# Designing a nanobody against the relaxase TraI

How does a binder grip a surface where greasy side chains lie beside acidic ones? It must cover the hydrocarbon while leaving the charges in water or giving them polar partners. This site on TraI, a relaxase involved in conjugative DNA transfer in Gammaproteobacteria, poses that problem across helices, strands and loops.

The target sequence, which may be one domain of the protein: MQRQQMVNFVKDLPILLTDGDYPDVDHSADGIRVTIQTLRQVANAHGIPAGQLLRGISASDECQFDEGETVLFTAHAKR

The starting nanobody: QVQLVETGGGLVQAGGSLRLSCAASGNISSFAQLGWYRQAPGKQRELVAAIFSTGSLLYADSVQGRFTISRDNAKNAVYLQMNSLTPEDTAVYFCNAVEQLRPGTLLYRRYWGQGTQVTVSS

Structure prediction before any mutation:
């Protein structure tokens, strides 16, 4: 997957995470928390190497790794 | 409120093609995601193809290279071209749209069509 495609996929992940019955996704107005295990499942469903996704997450300003092997997406990019 | 209506489903032989259409009542250029999902009997609904407001396209691994999602903003419509169909593609196909409820938030609302049956015979 090209770098720009990975950047866009990471930006689109919060949207994808609303579409499934994922038991380990926590939704709020200010953020979405998801386990790395669920992110690997989402990547596999779309033919994306999980290691590449995790590197894309590490490089993103819109999310961060958090406690309990989770990733937190936040909604405060605009002021 | 958005209404989505699918057409173009039907019965087709393996190796054949179908084109699904989805007419929307809302302005499709403003949605965060437009897409097609499918659900086979006894299985969970799965994302088949999506167009995001970023311009990105996303496909299920099982349909990559065979299916193409597109949209026509002037006709307010979303399409799914399905080629090289196999019996495993048999499912009800749903048009889907995702609205961002408030700019700068991760609050979304999903709208679904009624579904159209696609049956691929061997």
């Amino acid at each position: 997957m090209q770098r720009q495609q990975m950047v866009n996929f990471v930006k689109d992940l919060p949207i994808l995470l609303t579409d499934g019955d994922y038991p380990d996704v926590d939704h709020s107005a200010d953020g979405i928390r998801v386990t790395i295990q669920t992110l690997r499942q989402v990547a596999n469903a779309h033919g994306i190497p999980a290691g590449q996704l995790l590197r894309g997450i590490s490089a993103s300003d819109e999310c961060q790794f958090d406690e309990g092997e989770t990733v937190l997406f936040t909604a405060h990019a605009k002021r | 409120q958005v209404q989505l209506v699918e057409t173009g489903g039907g019965l087709v032989q393996a190796g054949g093609s179908l084109r699904l259409s989805c007419a929307a009542s809302g302005n499709i250029s403003s949605f965060a995601q437009l897409g097609w999902y499918r659900q086979a009997p006894g299985k969970q609904r799965e994302l088949v193809a999506a167009i995001f407001s970023t311009g990105s396209l996303l496909y299920a691994d099982s349909v990559q290279g065979r299916f193409t999602i597109s949209r026509d903003n002037a006709k307010n419509a979303v399409y799914l071209q399905m080629n090289s169909l196999t019996p495993e593609d048999t499912a009800v196909y749903f048009c889907n749209a995702v609205e961002q409820l408030r700019p700068g938030t991760l609050l979304y609302r999903r709208y679904w069509g009624q579904g159209t049956q696609v049956t691929v015979s061997s």

Everything said here about binding is deduced from computed structures, with no experiment behind it. Numbering runs sequentially along each chain and follows no antibody scheme. Each variant is compared with its parent, the best design so far, and mutations are always in the binder, whose three variable loops are CDR1, CDR2 and CDR3.

## CDR3 and neighboring CDR1

What happens with lysine in place of Leu107 and histidine in place of Arg110, both in CDR3?

Result: Predicted affinity is far lower, and no reliable complex emerges. Leu107 has no steady contact, but Arg110 hydrogen-bonds to the target's Ile15 backbone and Thr18 and lies against its Asp19. The shorter, mostly neutral histidine probably cannot do the same, though the lysine may contribute.

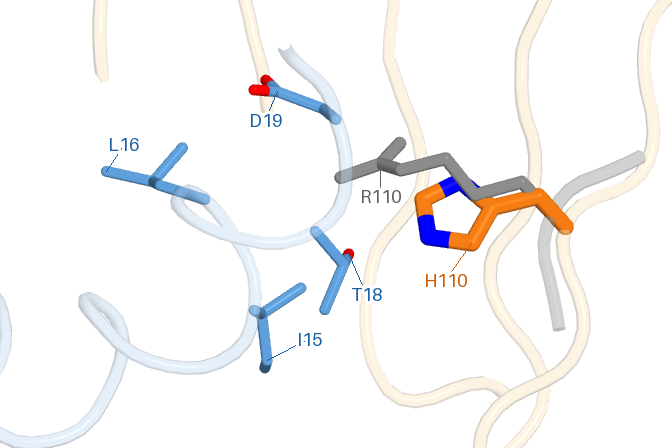
Histidine in place of Arg110, overlaid on the parent's pose near target Ile15, Thr18 and Asp19, with the old side chain gray, the new orange and the target blue. These views use one predicted model apiece and draw its polar contacts as dashes; the text follows the consensus of the predictions, so the two can differ.

How does CDR3 respond to valine in place of Gly104 and lysine in place of Leu106?

Result: The pair is predicted to diminish binding. Leu106 sits in a largely nonpolar target pocket of Pro14, Ile32, Phe73, Thr74 and Ala75. Lysine keeps most of this packing and forms a salt bridge with target Glu62, while Val104 adds backbone hydrogen bonds to target Thr74 and Ala75. However, the framework loses contacts with target His46 and Gly47. That loss, or the cost of burying a charge, may outweigh the new bonds.

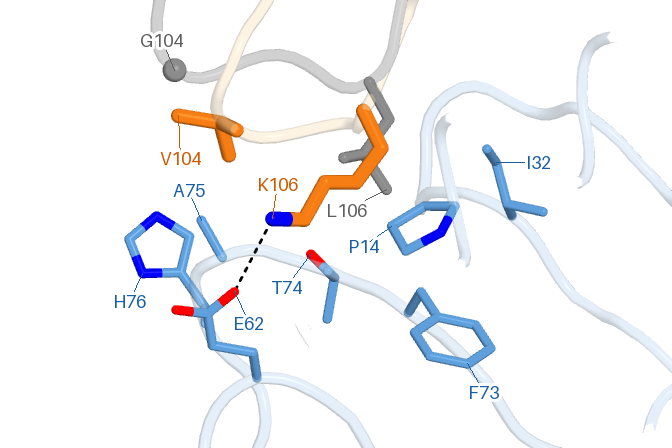
Lysine in place of Leu106 and valine in place of Gly104, with target Pro14, Ile32, Glu62, Phe73 and Ala75.

What about methionine in place of Phe31 in CDR1, with aspartate in place of Leu107?

Result: Predicted affinity is higher, and this variant becomes the parent. Neither position touches the target steadily before or after, so the contacts do not explain the gain.

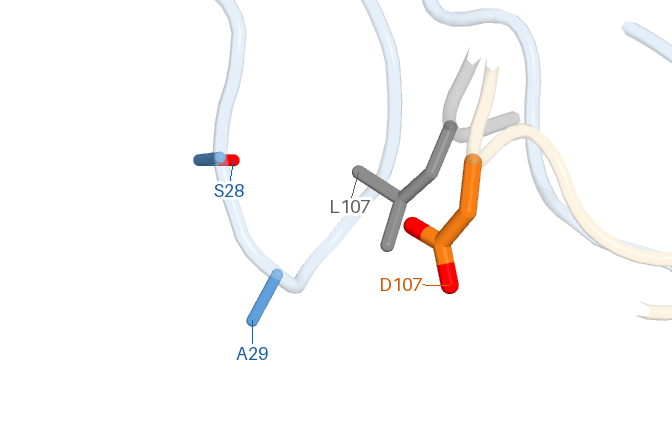
Aspartate in place of Leu107, with target Ser28 and Ala29.

## CDR2 and the loops around it

What follows from tyrosine in place of Ser56 and lysine in place of Tyr59, both in CDR2?

Result: The calculation strongly disfavors the pair and finds no trustworthy pose. In the parent, Ser56 hydrogen-bonds to target Asn8, and the backbone of Tyr59 bonds to target His46. A large ring at 56 may crowd the target's helix, or lysine may unsettle the backbone at 59.

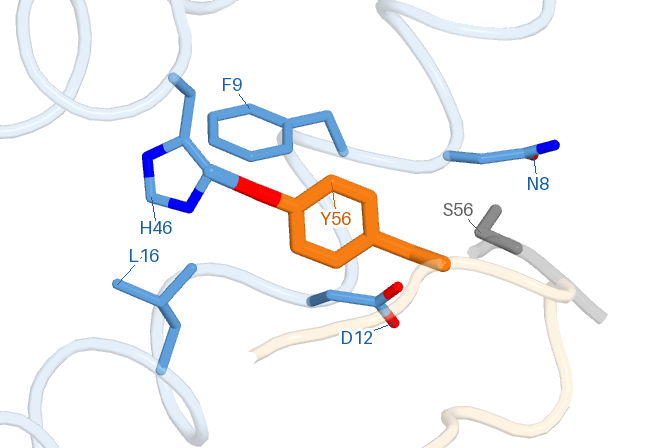
Tyrosine in place of Ser56, with target Asn8, Phe9 and Asp12.

Suppose we put isoleucine in place of Thr54 in CDR2 and tyrosine in place of Leu106?

Result: Predicted affinity is much lower, and the docking is uncertain. Isoleucine lacks the hydroxyl that Thr54 offers target Asp12, while tyrosine asks the pocket to take a larger side chain. Either could be responsible.

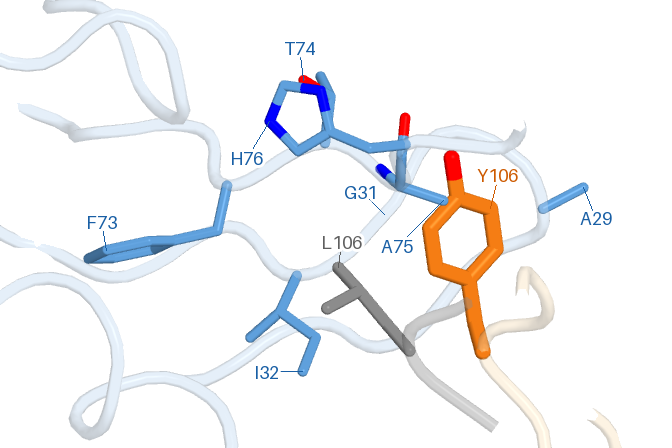
Tyrosine in place of Leu106, overlaid on the parent's pose near target Gly31, Ile32 and Phe73.

And if tyrosine in place of Leu106 comes with phenylalanine in place of Leu58 in CDR2?

Result: This combination is predicted to diminish binding sharply, with no dependable pose. Leu58 nestles among the target's Phe9, Leu16 and His46, where a rigid ring may fit poorly. The tyrosine is also a suspect, but it has not been tested alone.

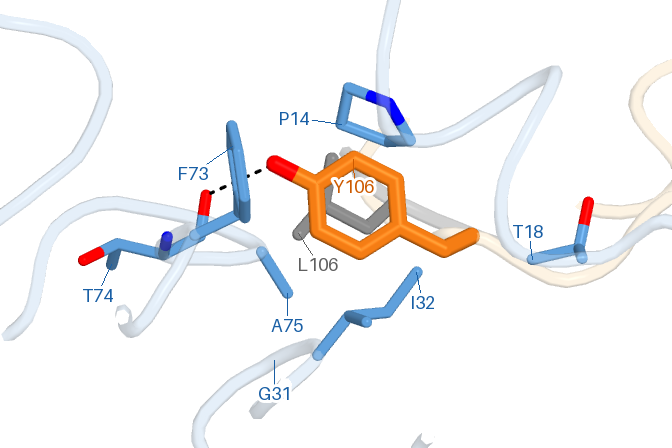
Tyrosine in place of Leu106, with target Pro14, Ile32, Phe73 and Ala75.

What is the effect of aspartate in place of Ala32 in CDR1 and glycine in place of Ser56?

Result: The calculation favors this variant, which is the new parent. Position 32 only grazes target Ile15 either way, and glycine gives up the bond to target Asn8. Elsewhere, Thr54 gains packing against target Asp12 and the Leu106 backbone bonds to target His27, although Tyr108 loses touch with target Thr18. A small resettling of the loops may account for the gain, but neither mutation can be credited alone.

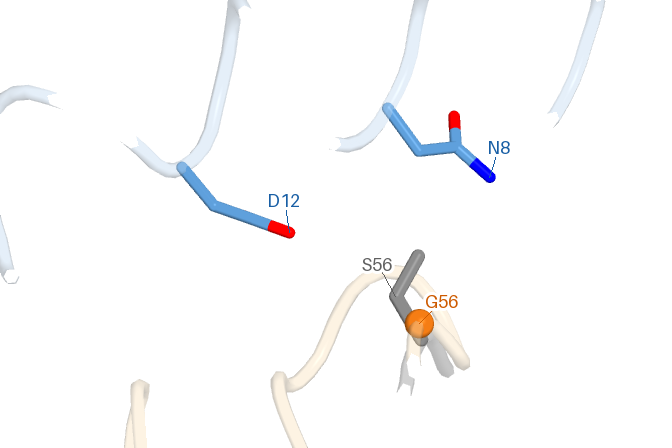
Glycine in place of Ser56, with target Asn8 and Asp12.

## The pocket and the helical face

How does the binder fare with valine in place of Leu106 and asparagine in place of Arg110?

Result: Predicted affinity is far lower, and no convincing complex forms. Both side chains are shortened. Valine may underfill the pocket, and asparagine probably cannot span arginine's bonds to the target's Ile15 and Thr18.

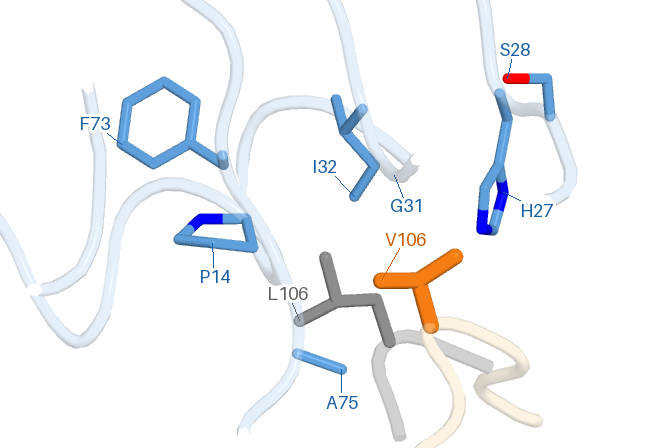
Valine in place of Leu106, overlaid on the parent's pose near target Pro14, Ile32 and Phe73.

What do asparagine in place of Thr54 and serine in place of Leu58 do to CDR2?

Result: They are heavily disfavored by the calculation, which cannot place the binder reliably. Serine would leave the hydrophobic patch at target Phe9 and Leu16 poorly covered. Asparagine can still hydrogen-bond, but may fit differently from threonine against target Asn8 and Asp12.

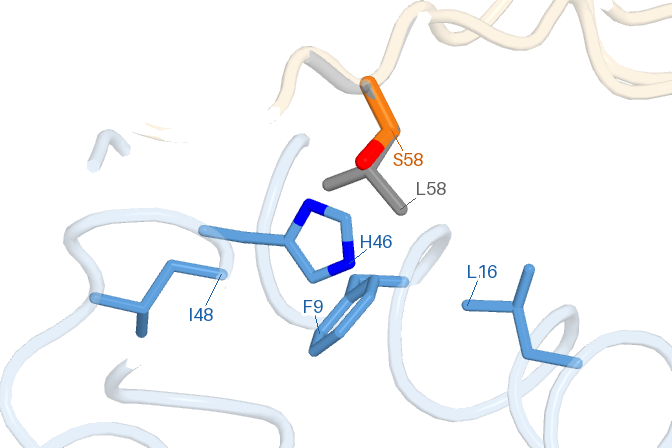
Serine in place of Leu58, overlaid on the parent's pose near target Phe9, Leu16 and His46.

What if serine in place of Tyr59 accompanies asparagine in place of Arg110?

Result: Predicted affinity is again much lower, with the pose unresolved. Tyr59 bonds to target His46 through its backbone, which serine could in principle also do. Losing arginine's bonds is therefore the more direct explanation, though it is not isolated.

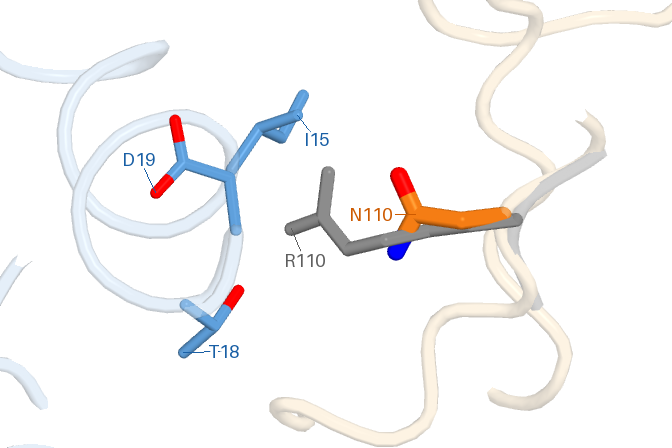
Asparagine in place of Arg110, overlaid on the parent's pose near target Ile15, Thr18 and Asp19.

How about lysine in place of Asp107 with leucine in place of Arg110?

Result: The pair is predicted to diminish binding greatly, leaving no credible pose. Asp107 only brushes target His27. Leucine at 110 has no side-chain hydrogen-bond donor and brings hydrocarbon beside target Asp19, so moving the positive charge to 107 apparently offers no substitute.

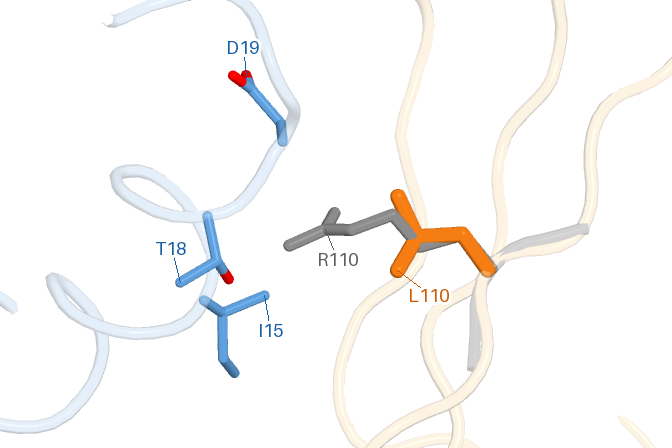
Leucine in place of Arg110, overlaid on the parent's pose near target Ile15, Thr18 and Asp19.

What comes of asparagine in place of Asp32 and serine in place of Leu106?

Result: The calculation strongly disfavors this variant and settles on no firm pose. The change at 32 removes a charge from a residue scarcely touching target Ile15. The likelier cause is serine, which is too small and polar to replace leucine against target Pro14, Ile32 and Phe73.

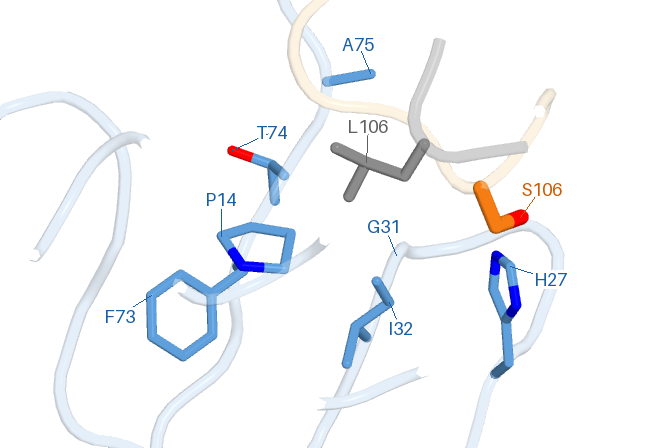
Serine in place of Leu106, overlaid on the parent's pose near target Pro14, Ile32 and Phe73.

Now consider serine in place of Thr54 and asparagine in place of Leu106: what do they do?

Result: Predicted affinity is far lower, and the binder's placement is unreliable. Serine retains a hydroxyl that could meet target Asp12. Asparagine is near leucine in size but would bury a polar amide, suggesting that the pocket needs nonpolar surface as well as volume.

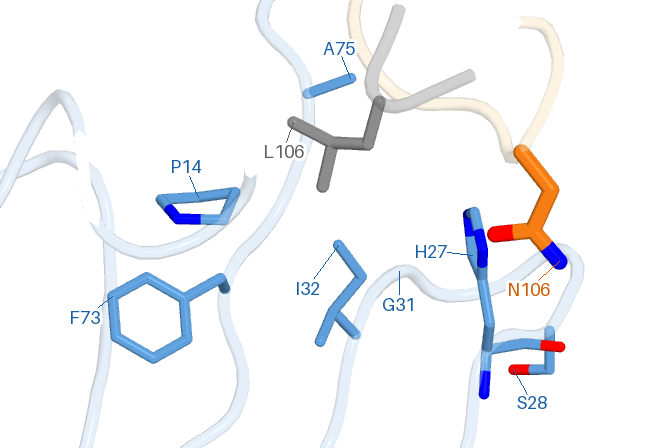
Asparagine in place of Leu106, overlaid on the parent's pose near target Pro14, Ile32 and Phe73.

Where do isoleucine in place of Leu58 and glutamine in place of Arg110 lead?

Result: They are predicted to diminish binding severely, and no pose can be trusted. Isoleucine branches closer to the backbone, which may spoil the fit against target Phe9, Leu16 and His46. Glutamine can donate hydrogen bonds but lacks arginine's reach and charge beside target Thr18 and Asp19.

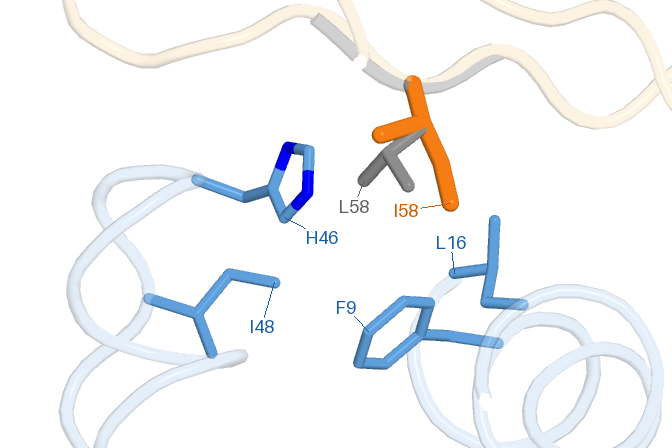
Isoleucine in place of Leu58, overlaid on the parent's pose near target Phe9, Leu16 and His46.

## Around Ile15 and the target's C-terminal end

What happens with methionine in place of Gln33 in CDR1 and tyrosine in place of Leu106?

Result: This pair is predicted to boost binding and is carried forward. Methionine rests on target Ile15 as glutamine did, but with a less polar side chain. Tyrosine keeps leucine's pocket contacts and adds a hydrogen bond to the backbone of target Thr74, while Gly104 gains a backbone bond with target His76. The pocket can evidently hold tyrosine, so its earlier losses may reflect the accompanying mutations at 54 and 58, or the different parent.

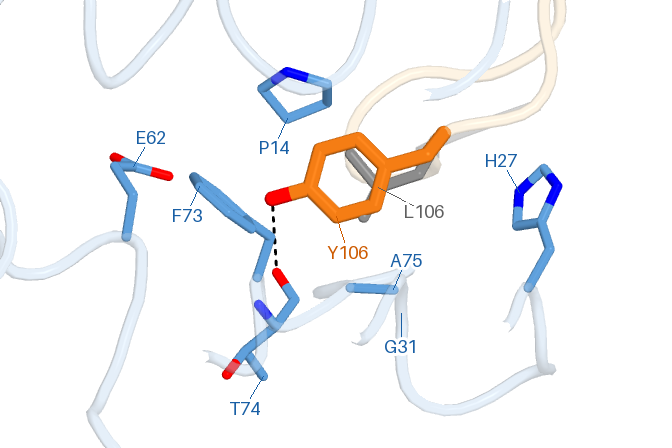
Tyrosine in place of Leu106, with target Pro14, His27, Phe73 and Thr74.

What of arginine in place of Tyr106 and tyrosine in place of Arg110?

Result: Predicted affinity is much lower. Arg106 forms a salt bridge with target Glu62 but stops packing against the target's Gly31, Phe73, Thr74 and Ala75. Tyr110 still contacts target Thr18 and Asp19 but loses the bonds to the target's backbone, and framework Arg45 loses its bond to the Asp19 backbone. As with lysine at 106, the salt bridge seems not to repay the losses.

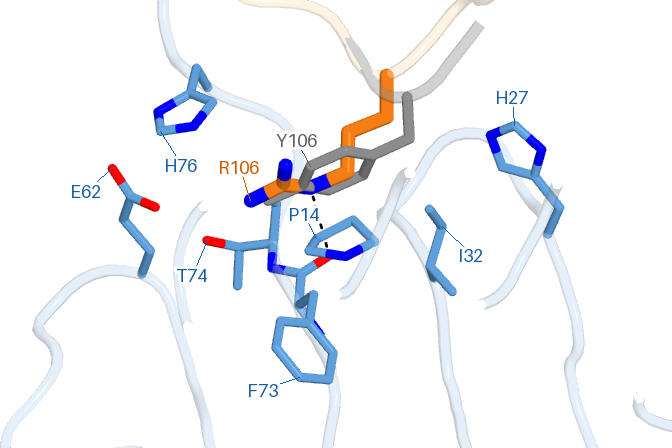
Arginine in place of Tyr106, with target Pro14, Ile32, Glu62 and Phe73.

What follows from lysine in place of Phe52 in CDR2 and valine in place of Tyr108 in CDR3?

Result: The variant is strongly disfavored by the calculation, with no well-defined complex. Phe52 covers the target's Asp12, Ile15 and Leu16, and Tyr108 covers its Pro14 and Ile15. Removing both rings probably exposes this hydrophobic ridge, whatever attraction lysine may have for Asp12.

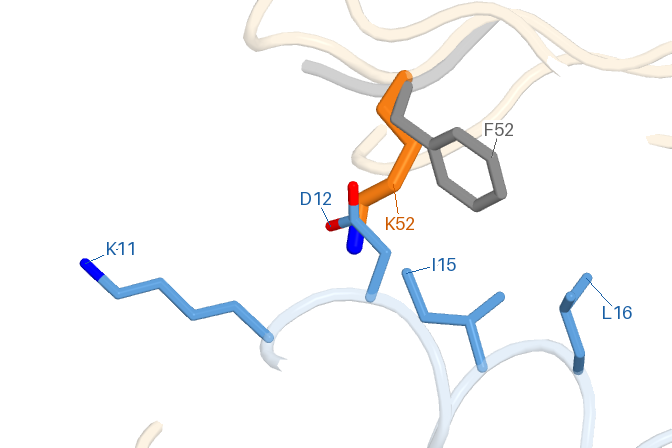
Lysine in place of Phe52, overlaid on the parent's pose near target Asp12, Ile15 and Leu16.

What do we get from serine in place of Thr54 and histidine in place of Gly104?

Result: Predicted affinity is essentially unchanged, and the parent stays. Serine still touches target Asn8 but loses Asp12. Histidine keeps the backbone bond with target His76 and adds packing against it. The effects may cancel, or both may be small. Serine's acceptability here points to asparagine at 106 as the trouble in their earlier pairing.

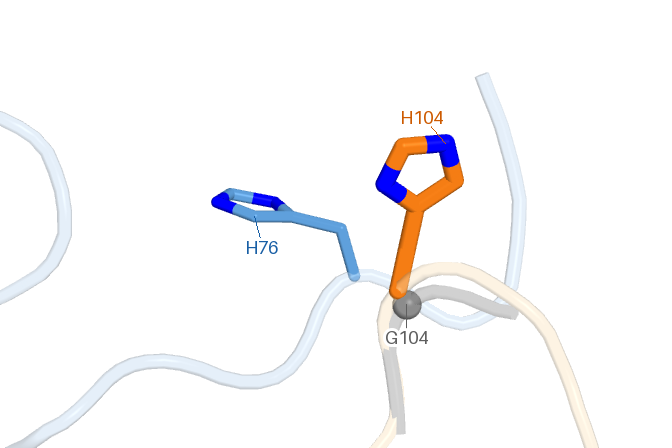
Histidine in place of Gly104, with target His76.

## The whole interface

The best design carries Met31, Asp32, Met33, Gly56, Tyr106 and Asp107. It has a confidently modelled interface and far higher predicted affinity than the starting nanobody.

Its sequence: QVQLVETGGGLVQAGGSLRLSCAASGNISSMDMLGWYRQAPGKQRELVAAIFSTGGLLYADSVQGRFTISRDNAKNAVYLQMNSLTPEDTAVYFCNAVEQLRPGTYDYRRYWGQGTQVTVSS

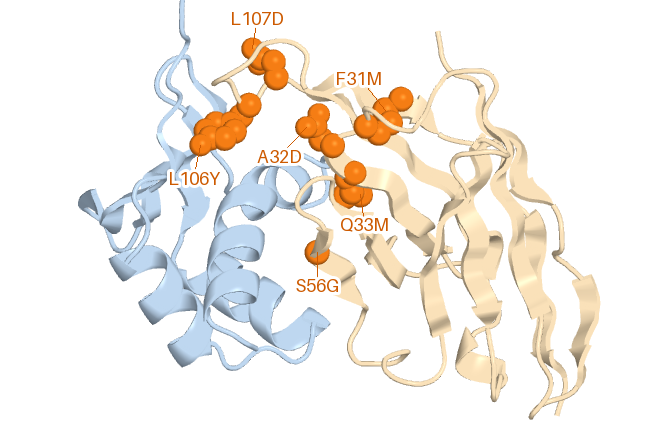
The final complex, with the target pale blue, the binder pale orange and side chains that differ from the start as orange spheres.

The predictions favor nonpolar cover for the target's Pro14, Ile15 and Leu16, supplied by the binder's Met33, Leu47, Phe52, Val98 and Tyr108. They favor leucine at 58 against target Phe9 and His46, and a large uncharged side chain at 106 in the pocket, with tyrosine in the best design.

Around these, the favored polar contacts are Arg110 with target Thr18 and the nearby backbone, framework Tyr37 and Arg45 with target Asp19 and Asp21, and a small hydroxyl-bearing residue at 54 beside target Asn8 and Asp12. Backbone bonds from the binder's 59, 61 and 104 hold the edges.

Because the mutations come in pairs, individual blame remains an inference. Even so, the predictions argue against replacing Arg110 or Leu58, adding bulk at 56, stripping the rings from 52 and 108, or putting a small or positively charged side chain at 106.